# A helical minibinder against adenosylhomocysteinase

A tryptophan on a strand is the most distinctive residue of this site on adenosylhomocysteinase from Nocardiopsis. It offers a binder a broad aromatic surface, while nearby helical segments present alanines, a threonine and a serine.

Target sequence: MSIPNTHIRAVLDGYLERFPKEVDTAAPLMRSLAEGHETGSPQGFGVGHVTAGAVVLDPCWRVLMVREDTRGTWVLPGGPITETDEALHEAARARLAEATGLAADQVEEASDVLPLDLDLNPVPGSHDLVGPGHRHFTFRYLYRATAATVPAGSGAFGDLAWRPHTDVPSARLAAKISQALATDRETVGV

Starting binder: HLEEIKKFHFESVESFIKLFSNFLEKVKKSGGEFSEEDEDELEDLITIFENAIKIYEFIKEMEKRQ

Backbone model:
Amino acid sequence: MSIPNTHIRAVLDGYLERFPKEVDTAAPLMRSLAEGHETGSPQGFGVGHVTAGAVVLDPCWRVLMVREDTRGTWVLPGGPITETDEALHEAARARLAEATGLAADQVEEASDVLPLDLDLNPVPGSHDLVGPGHRHFTFRYLYRATAATVPAGSGAFGDLAWRPHTDVPSARLAAKISQALATDRETVGV
Amino acid sequence: HLEEIKKFHFESVESFIKLFSNFLEKVKKSGGEFSEEDEDELEDLITIFENAIKIYEFIKEMEKRQ
């Protein structure tokens, strides 16, 4: 119905080939896939499910972030997988558009369609008073915005801001972004 | 773009200083011992710093062209 486990496993395999030191971080997702749980469905019991997110860099080497309503903290755009999503990179692009209003021609994605980052976020038992913890396995894809503009809010979106890449949730992700920025500098030339 | 890149690079360096300071405080509280997780974090911080230097050098080169 949603994105199948065979797709998620293929993406995870490609991701770990690129980032082999993250095998321990990925272990809970690998176990869920090996046990045959439908990890692309938010209805997964007791373990967790996959979500999709985005790291968007503008030409001024900033990262697009969204202010979370409840705490006023800045987070990366993303959201759950839906029944209409056919691949993780498509889900990430759709959630980005929903969170930010960025149109298809305002961003470029990596040609290899592999995620930049995998993050594990525990989620409190959402609908049970005593239910077990639940995890989000967030695959984040890298996008490059074609212009250094603040996306226009149309009233349906939370506050958006371009922020330094060191404001992202982890040093690991910040390091990956810093490497992408350095690589972009080299391809622009002297 | 150049003035915007300089501004955001400065802000990135300020945020990096906070990240590195927090890491150092954590290590000091543990008596100076590095866990495997601390070693991985240090490698990430070094990568950020090395790339910040590359970005700074790019900015200086662009200033010469003006």
């Amino acid at each position: 119905m949603s994105i199948p486990n065979t797709h998620i496993r293929a993406v995870l395999d490609g991701y770990l080939e690129r980032f082999p030191k993250e095998v321990d971080t990925a272990a809970p997702l690998m176990r869920s896939l090996a046990e045959g749980h439908e990890t692309g469905s938010p209805q997964g019991f007791g373990v967790g499910h996959v979500t999709a997110g985005a790291v968007v860099l503008d030409p001024c080497w900033r990262v697009l972030m969204v202010r979370e309503d409840t705490r006023g903290t800045w987070v990366l755009p993303g959201g759950p997988i839906t029944e209409t999503d056919e691949a993780l990179h498509e889900a990430a692009r759709a959630r980005l558009a929903e969170a930010t209003g960025l149109a298809a021609d305002q961003v470029e994605e990596a040609s290899d369609v592999l995620p930049l980052d995998l993050d594990l976020n525990p989620v409190p038992g959402s609908h049970d008073l005593v239910g077990p913890g639940h995890r989000h396995f967030t695959f984040r894809y890298l996008y490059r915005a074609t212009a250094a503009t603040v996306p226009a809010g149309s009233g349906a979106f939370g506050d958006l801001a371009w922020r330094p890449h060191t404001d992202v949730p982890s040093a690991r992700l910040a390091a990956k972004i810093s490497q992408a920025l350095a690589t972009d500098r080299e391809t622009v030339g002297v | 773009h150049l003035e915007e890149i300089k501004k955001f690079h400065f802000e990135s360096v300020e945020s990096f200083i906070k990240l590195f300071s927090n890491f150092l405080e954590k290590v000091k509280k543990s008596g100076g011992e590095f866990s495997e997780e601390d070693e991985d974090e240090l490698e990430d911080l070094i990568t950020i710093f090395e790339n910040a230097i590359k970005i700074y050098e790019f900015i200086k080169e662009m200033e010469k062209r003006q």

All structures here are computed, and every change in binding is a model's judgment of the predicted interface rather than a measurement.

The binder's two helices both reach that tryptophan, W61. Helix 1 also meets target C60, R62 and T166, while helix 2 follows the target from A171 to R185. Each step makes one mutation in the reference, the best design so far, and is compared with it.

## Step 1: L19M

L19M, in helix 1, is favored by the calculation and becomes the reference. Leucine only grazes target T166, whereas methionine rests against both T166 and A171, probably because its longer, flexible chain reaches farther. Binder N51 also gains a hydrogen bond to target Q179.

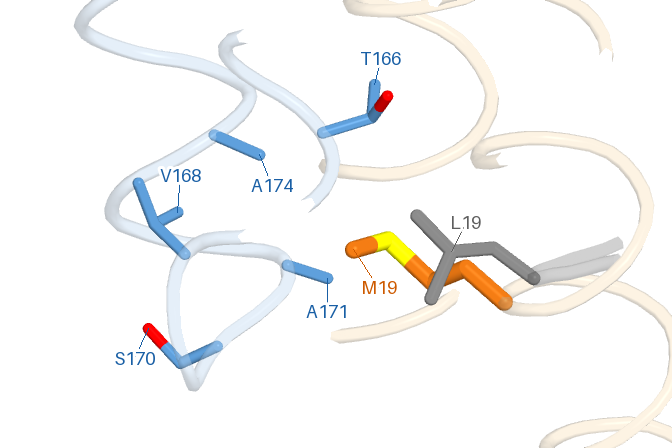
L19M near target T166 and A171, with the old side chain gray, the new one orange and target residues blue. Throughout, dashed lines are the polar contacts of just the one model drawn; the text counts only contacts that most of the models share.

## Step 2: S15G

The calculation favors S15G, in helix 1, and it is carried forward. Serine contacts target T166 and hydrogen-bonds to D167; glycine keeps only a faint touch on T166. That loss does not explain the gain, though a new contact between binder F8 and target L181 suggests the helix settles differently.

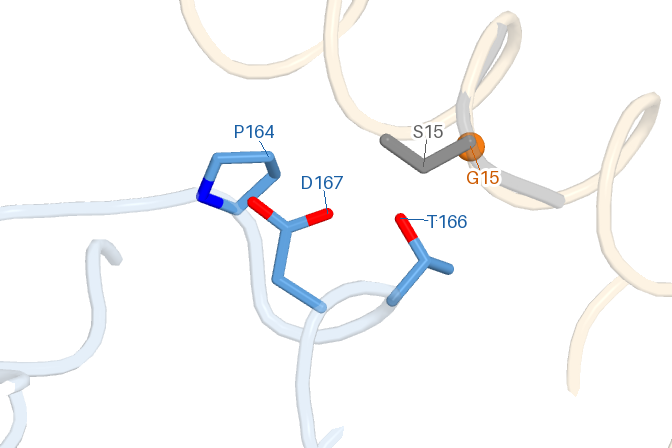
S15G beside target P164, T166 and D167.

## Step 3: N51Y

N51Y, in helix 2, is strongly disfavored and is dropped. Asparagine hydrogen-bonds to target S178 and Q179 and lies against A182. With tyrosine the binder adopts another pose, placing the ring against target D13, G14 and E17. The original polar niche probably cannot hold so large a group.

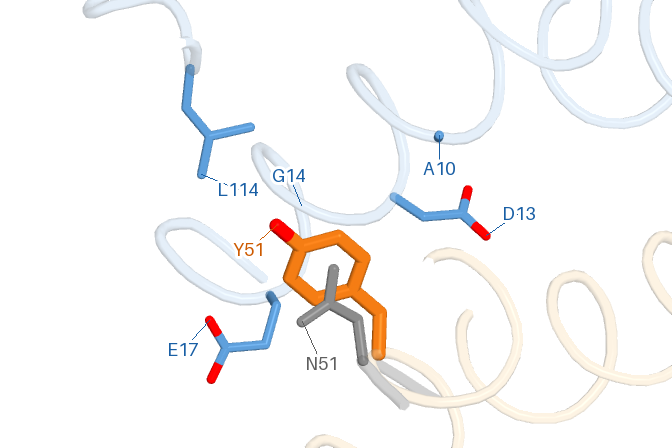
N51Y near target D13, G14 and E17, with the old binder laid onto the new pose.

## Step 4: E4H

E4H, early in helix 1, is neutral, so the reference stands. Glutamate leans on target C60, which histidine hardly reaches, and binder F8 loses contact with target W61, P164 and L181. These contacts appear to count for little.

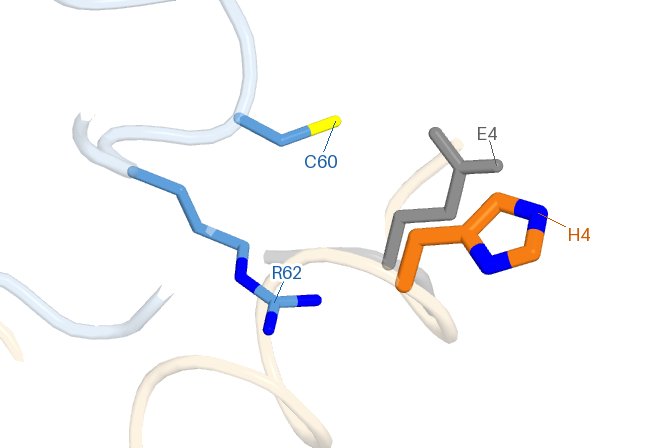
E4H beside target C60 and R62.

## Step 5: I5Y

The calculation is indifferent to I5Y in helix 1, and isoleucine stays. Tyrosine preserves the packing against target C60 and W61 and adds a hydrogen bond to the P59 backbone. Such a bond may only repay the cost of taking its partners out of water.

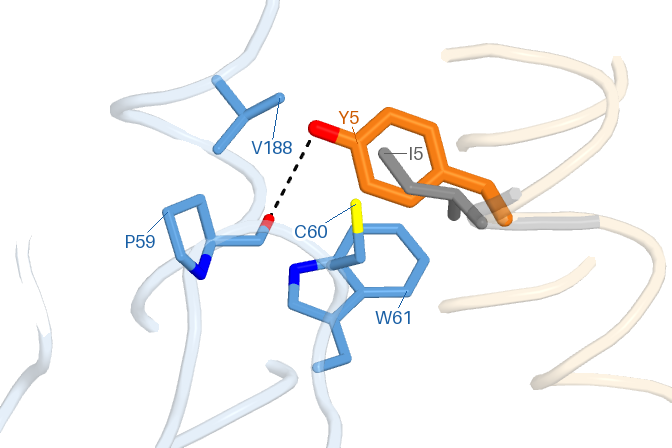
I5Y with target P59, C60 and W61.

## Step 6: D44F

D44F, in helix 2, is heavily disfavored and is set aside. Aspartate fits against target A171, R172 and A175, where its charge plausibly suits the arginine. The variant cannot be placed reliably, so its contacts are unknown; added bulk or lost charge could be responsible.

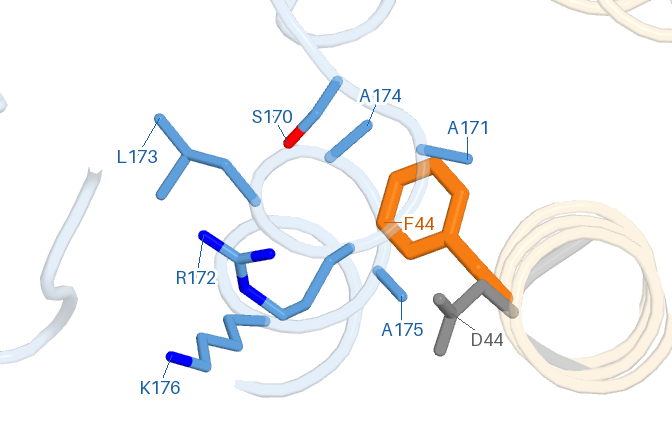
D44F laid onto the earlier design's pose, near target A171, R172 and A175.

## Step 7: E4Q

E4Q makes no appreciable difference and is not kept. Glutamine meets target C60 as glutamate does, while binder F8 again loses target W61, P164 and L181. Together with E4H, this suggests that position 4 needs no negative charge.

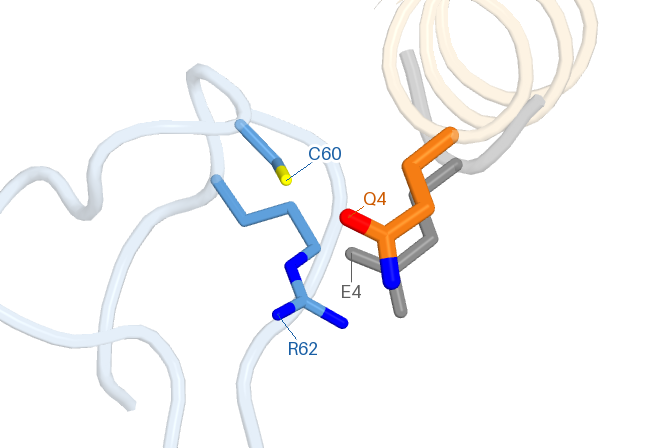
E4Q beside target C60 and R62.

## Step 8: F8L

The calculation disfavors F8L, in helix 1, leaving the reference unchanged. Phenylalanine spans target W61, R62, P164 and L181, while leucine meets only C60 and R62. Binder E4 also loses its contact with target C60. The branched side chain may fit this spot awkwardly.

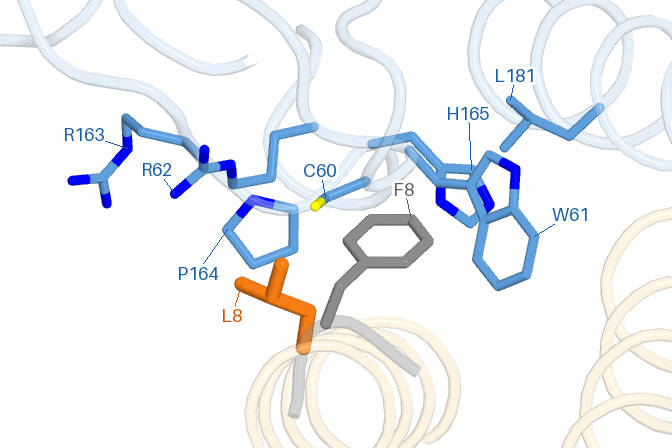
F8L among target C60, W61, R62, P164 and L181.

## Step 9: S12T

S12T, in helix 1, is strongly disfavored, so serine remains. Serine makes a backbone hydrogen bond with target T166; threonine loses it and sits against H165. One extra methyl group seems enough to disturb this close approach.

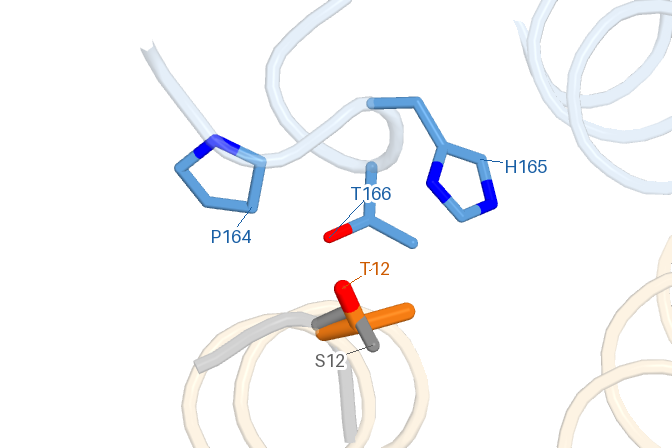
S12T next to target P164, H165 and T166.

## Step 10: L45Y

L45Y, in helix 2, comes out level with the reference and is not adopted. Both side chains contact target A171, so the ring finds no additional partner. Binder F8 loses target W61 and L181 at no evident cost.

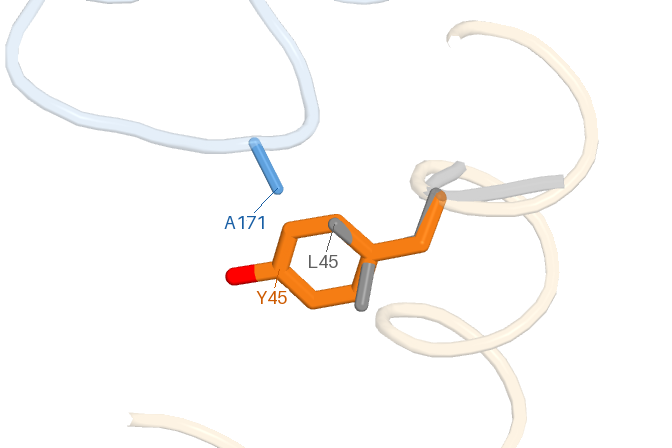
L45Y beside target A171.

## Step 11: H1R

H1R, at the binder's N-terminus, is neither favored nor disfavored, and histidine stays. Histidine rests on target C60, whereas arginine only brushes P59, C60 and V190. Binder F8 again loses target W61 and L181. The terminal residue probably contributes little.

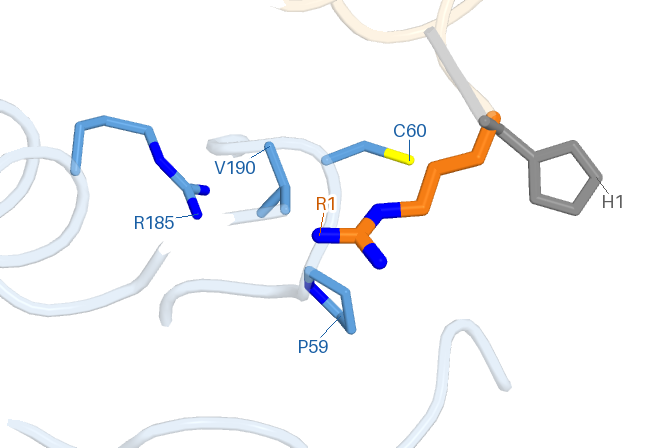
H1R near target P59, C60 and V190.

## Step 12: I5A

I5A is disfavored by the calculation and is discarded. Isoleucine covers target C60 and W61, but alanine scarcely reaches W61. Since tyrosine is tolerated, position 5 appears to need enough nonpolar bulk to cover both residues, with some freedom of shape.

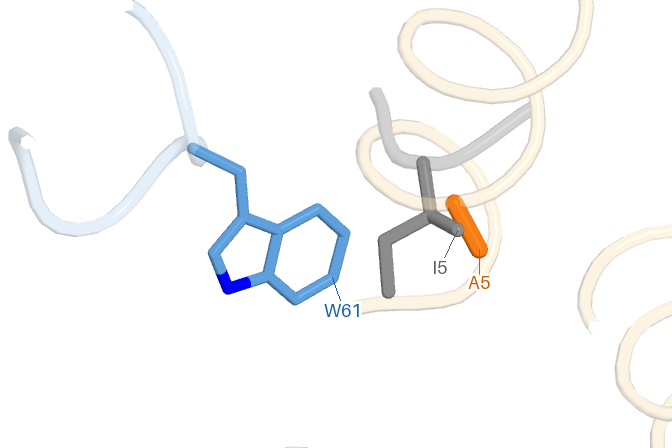
I5A near target W61, with the old binder laid onto the new pose.

## Step 13: F8A

F8A is favored and joins the reference. Alanine keeps the contact with target R62 and gives up W61, P164 and L181, while binder I59 now reaches target W61. Lost packing therefore cannot by itself explain the F8L result. Perhaps alanine is small enough to let helix 2 settle onto the tryptophan, whereas leucine offers neither that room nor the ring's reach.

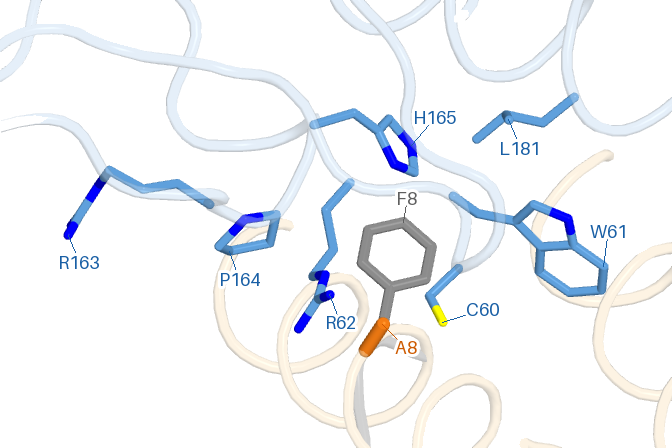
F8A among target W61, R62, P164 and L181.

## Step 14: F58Q

F58Q, in helix 2, leaves the prediction about where it was, and phenylalanine is retained. In the reference the ring lies against target A182, R185 and V190. Glutamine instead hydrogen-bonds to the A182 backbone, apparently an even trade.

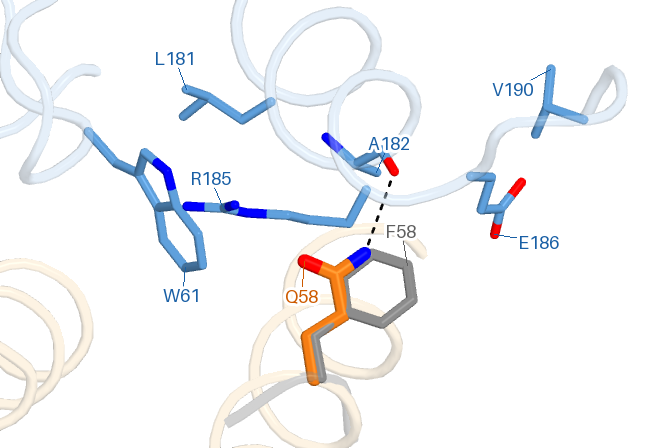
F58Q with target A182, R185 and V190.

## Step 15: R65K

The calculation has no preference over R65K, at the end of helix 2, so arginine stays. Arginine skims target G189 and V190, and lysine skims only V190. The mutation conserves charge at a position that is hardly engaged.

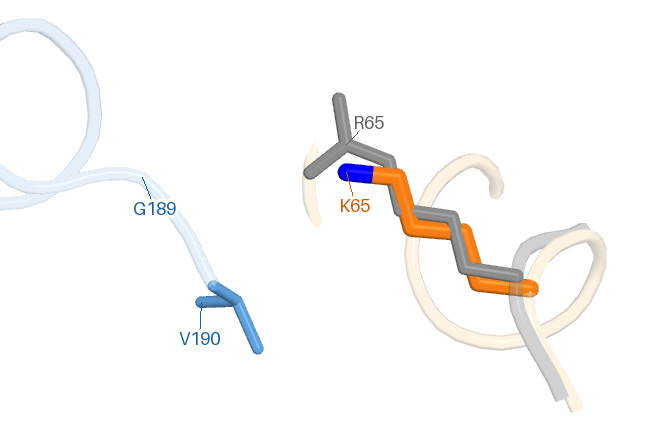
R65K near target G189 and V190.

## Step 16: S12Y

S12Y is sharply disfavored and is not kept. Tyrosine contacts target H165 and T166 and hydrogen-bonds to S178, but the backbone bond with T166 disappears. Binder N51 loses its bond to target S178 and its contact with A182, and a new salt bridge from binder E4 to target R62 does not compensate. As with threonine, extra bulk seems to disrupt a tight fit.

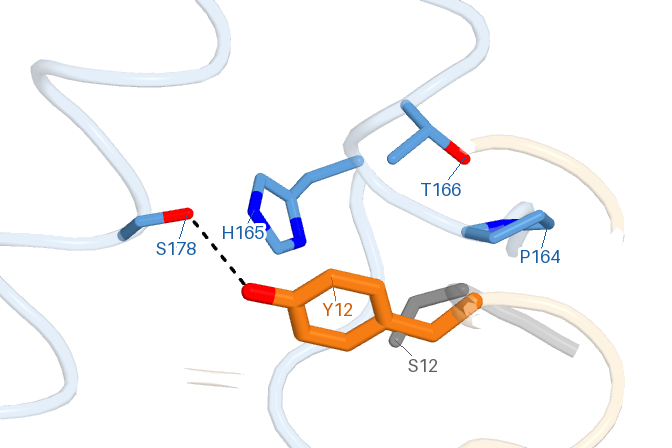
S12Y with target H165, T166 and S178.

## Step 17: I55L

The calculation favors I55L, in helix 2, making it the reference. Isoleucine contacts target W61, while leucine reaches both W61 and L181. Binder H9 also gains contact with target W61. Moving the branch one carbon outward probably fills this nonpolar patch better at the same volume.

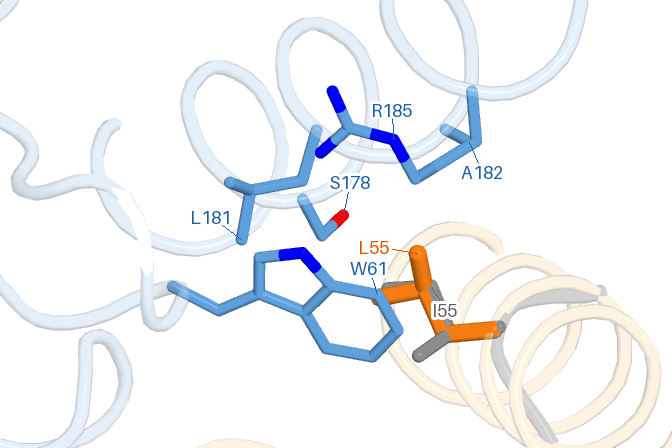
I55L beside target W61 and L181.

## The resulting design: F8A/S15G/L19M/I55L

The best design of the series carries F8A/S15G/L19M/I55L. It is strongly favored over the start, and its interface is predicted with confidence.

Final binder: HLEEIKKAHFESVEGFIKMFSNFLEKVKKSGGEFSEEDEDELEDLITIFENAIKLYEFIKEMEKRQ

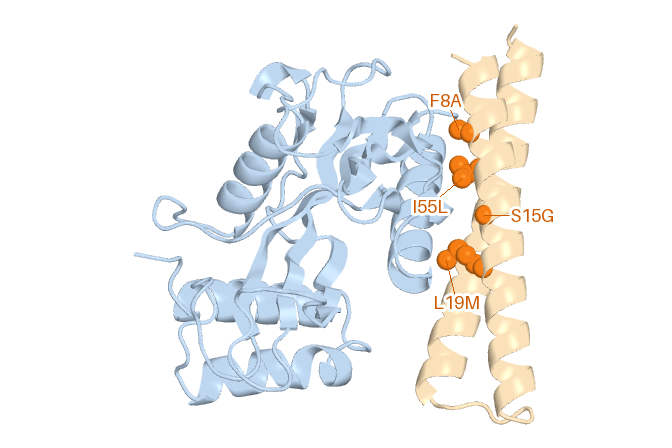
The whole final complex, with the target pale blue, the binder pale orange and the side chains that differ from the start as orange spheres.

## What this target wants from a binder

The predictions favor a largely nonpolar collar around target W61, formed by binder I5, H9, L55, F58, I59 and M62. Position 5 does best with a sizable side chain, either isoleucine or tyrosine, and position 55 with a leucine that also reaches target L181. Farther along the site, methionine at binder position 19 is preferred for spanning target T166 and A171.

Along the middle of helix 1, the calculation favors small residues: alanine at 8, glycine at 15 and serine at 12, with its backbone hydrogen bond to target T166. On helix 2 it favors keeping compact polar residues, with D44 against target A171, R172 and A175, and binder N51 bonded to target S178, though each is compared with only one aromatic alternative.

The predictions argue against aromatic rings at binder positions 12, 44 and 51, and against threonine at 12, leucine at 8 and alanine at 5. Positions 1, 4, 45, 58 and 65 accept the mutations tried with little change in predicted binding.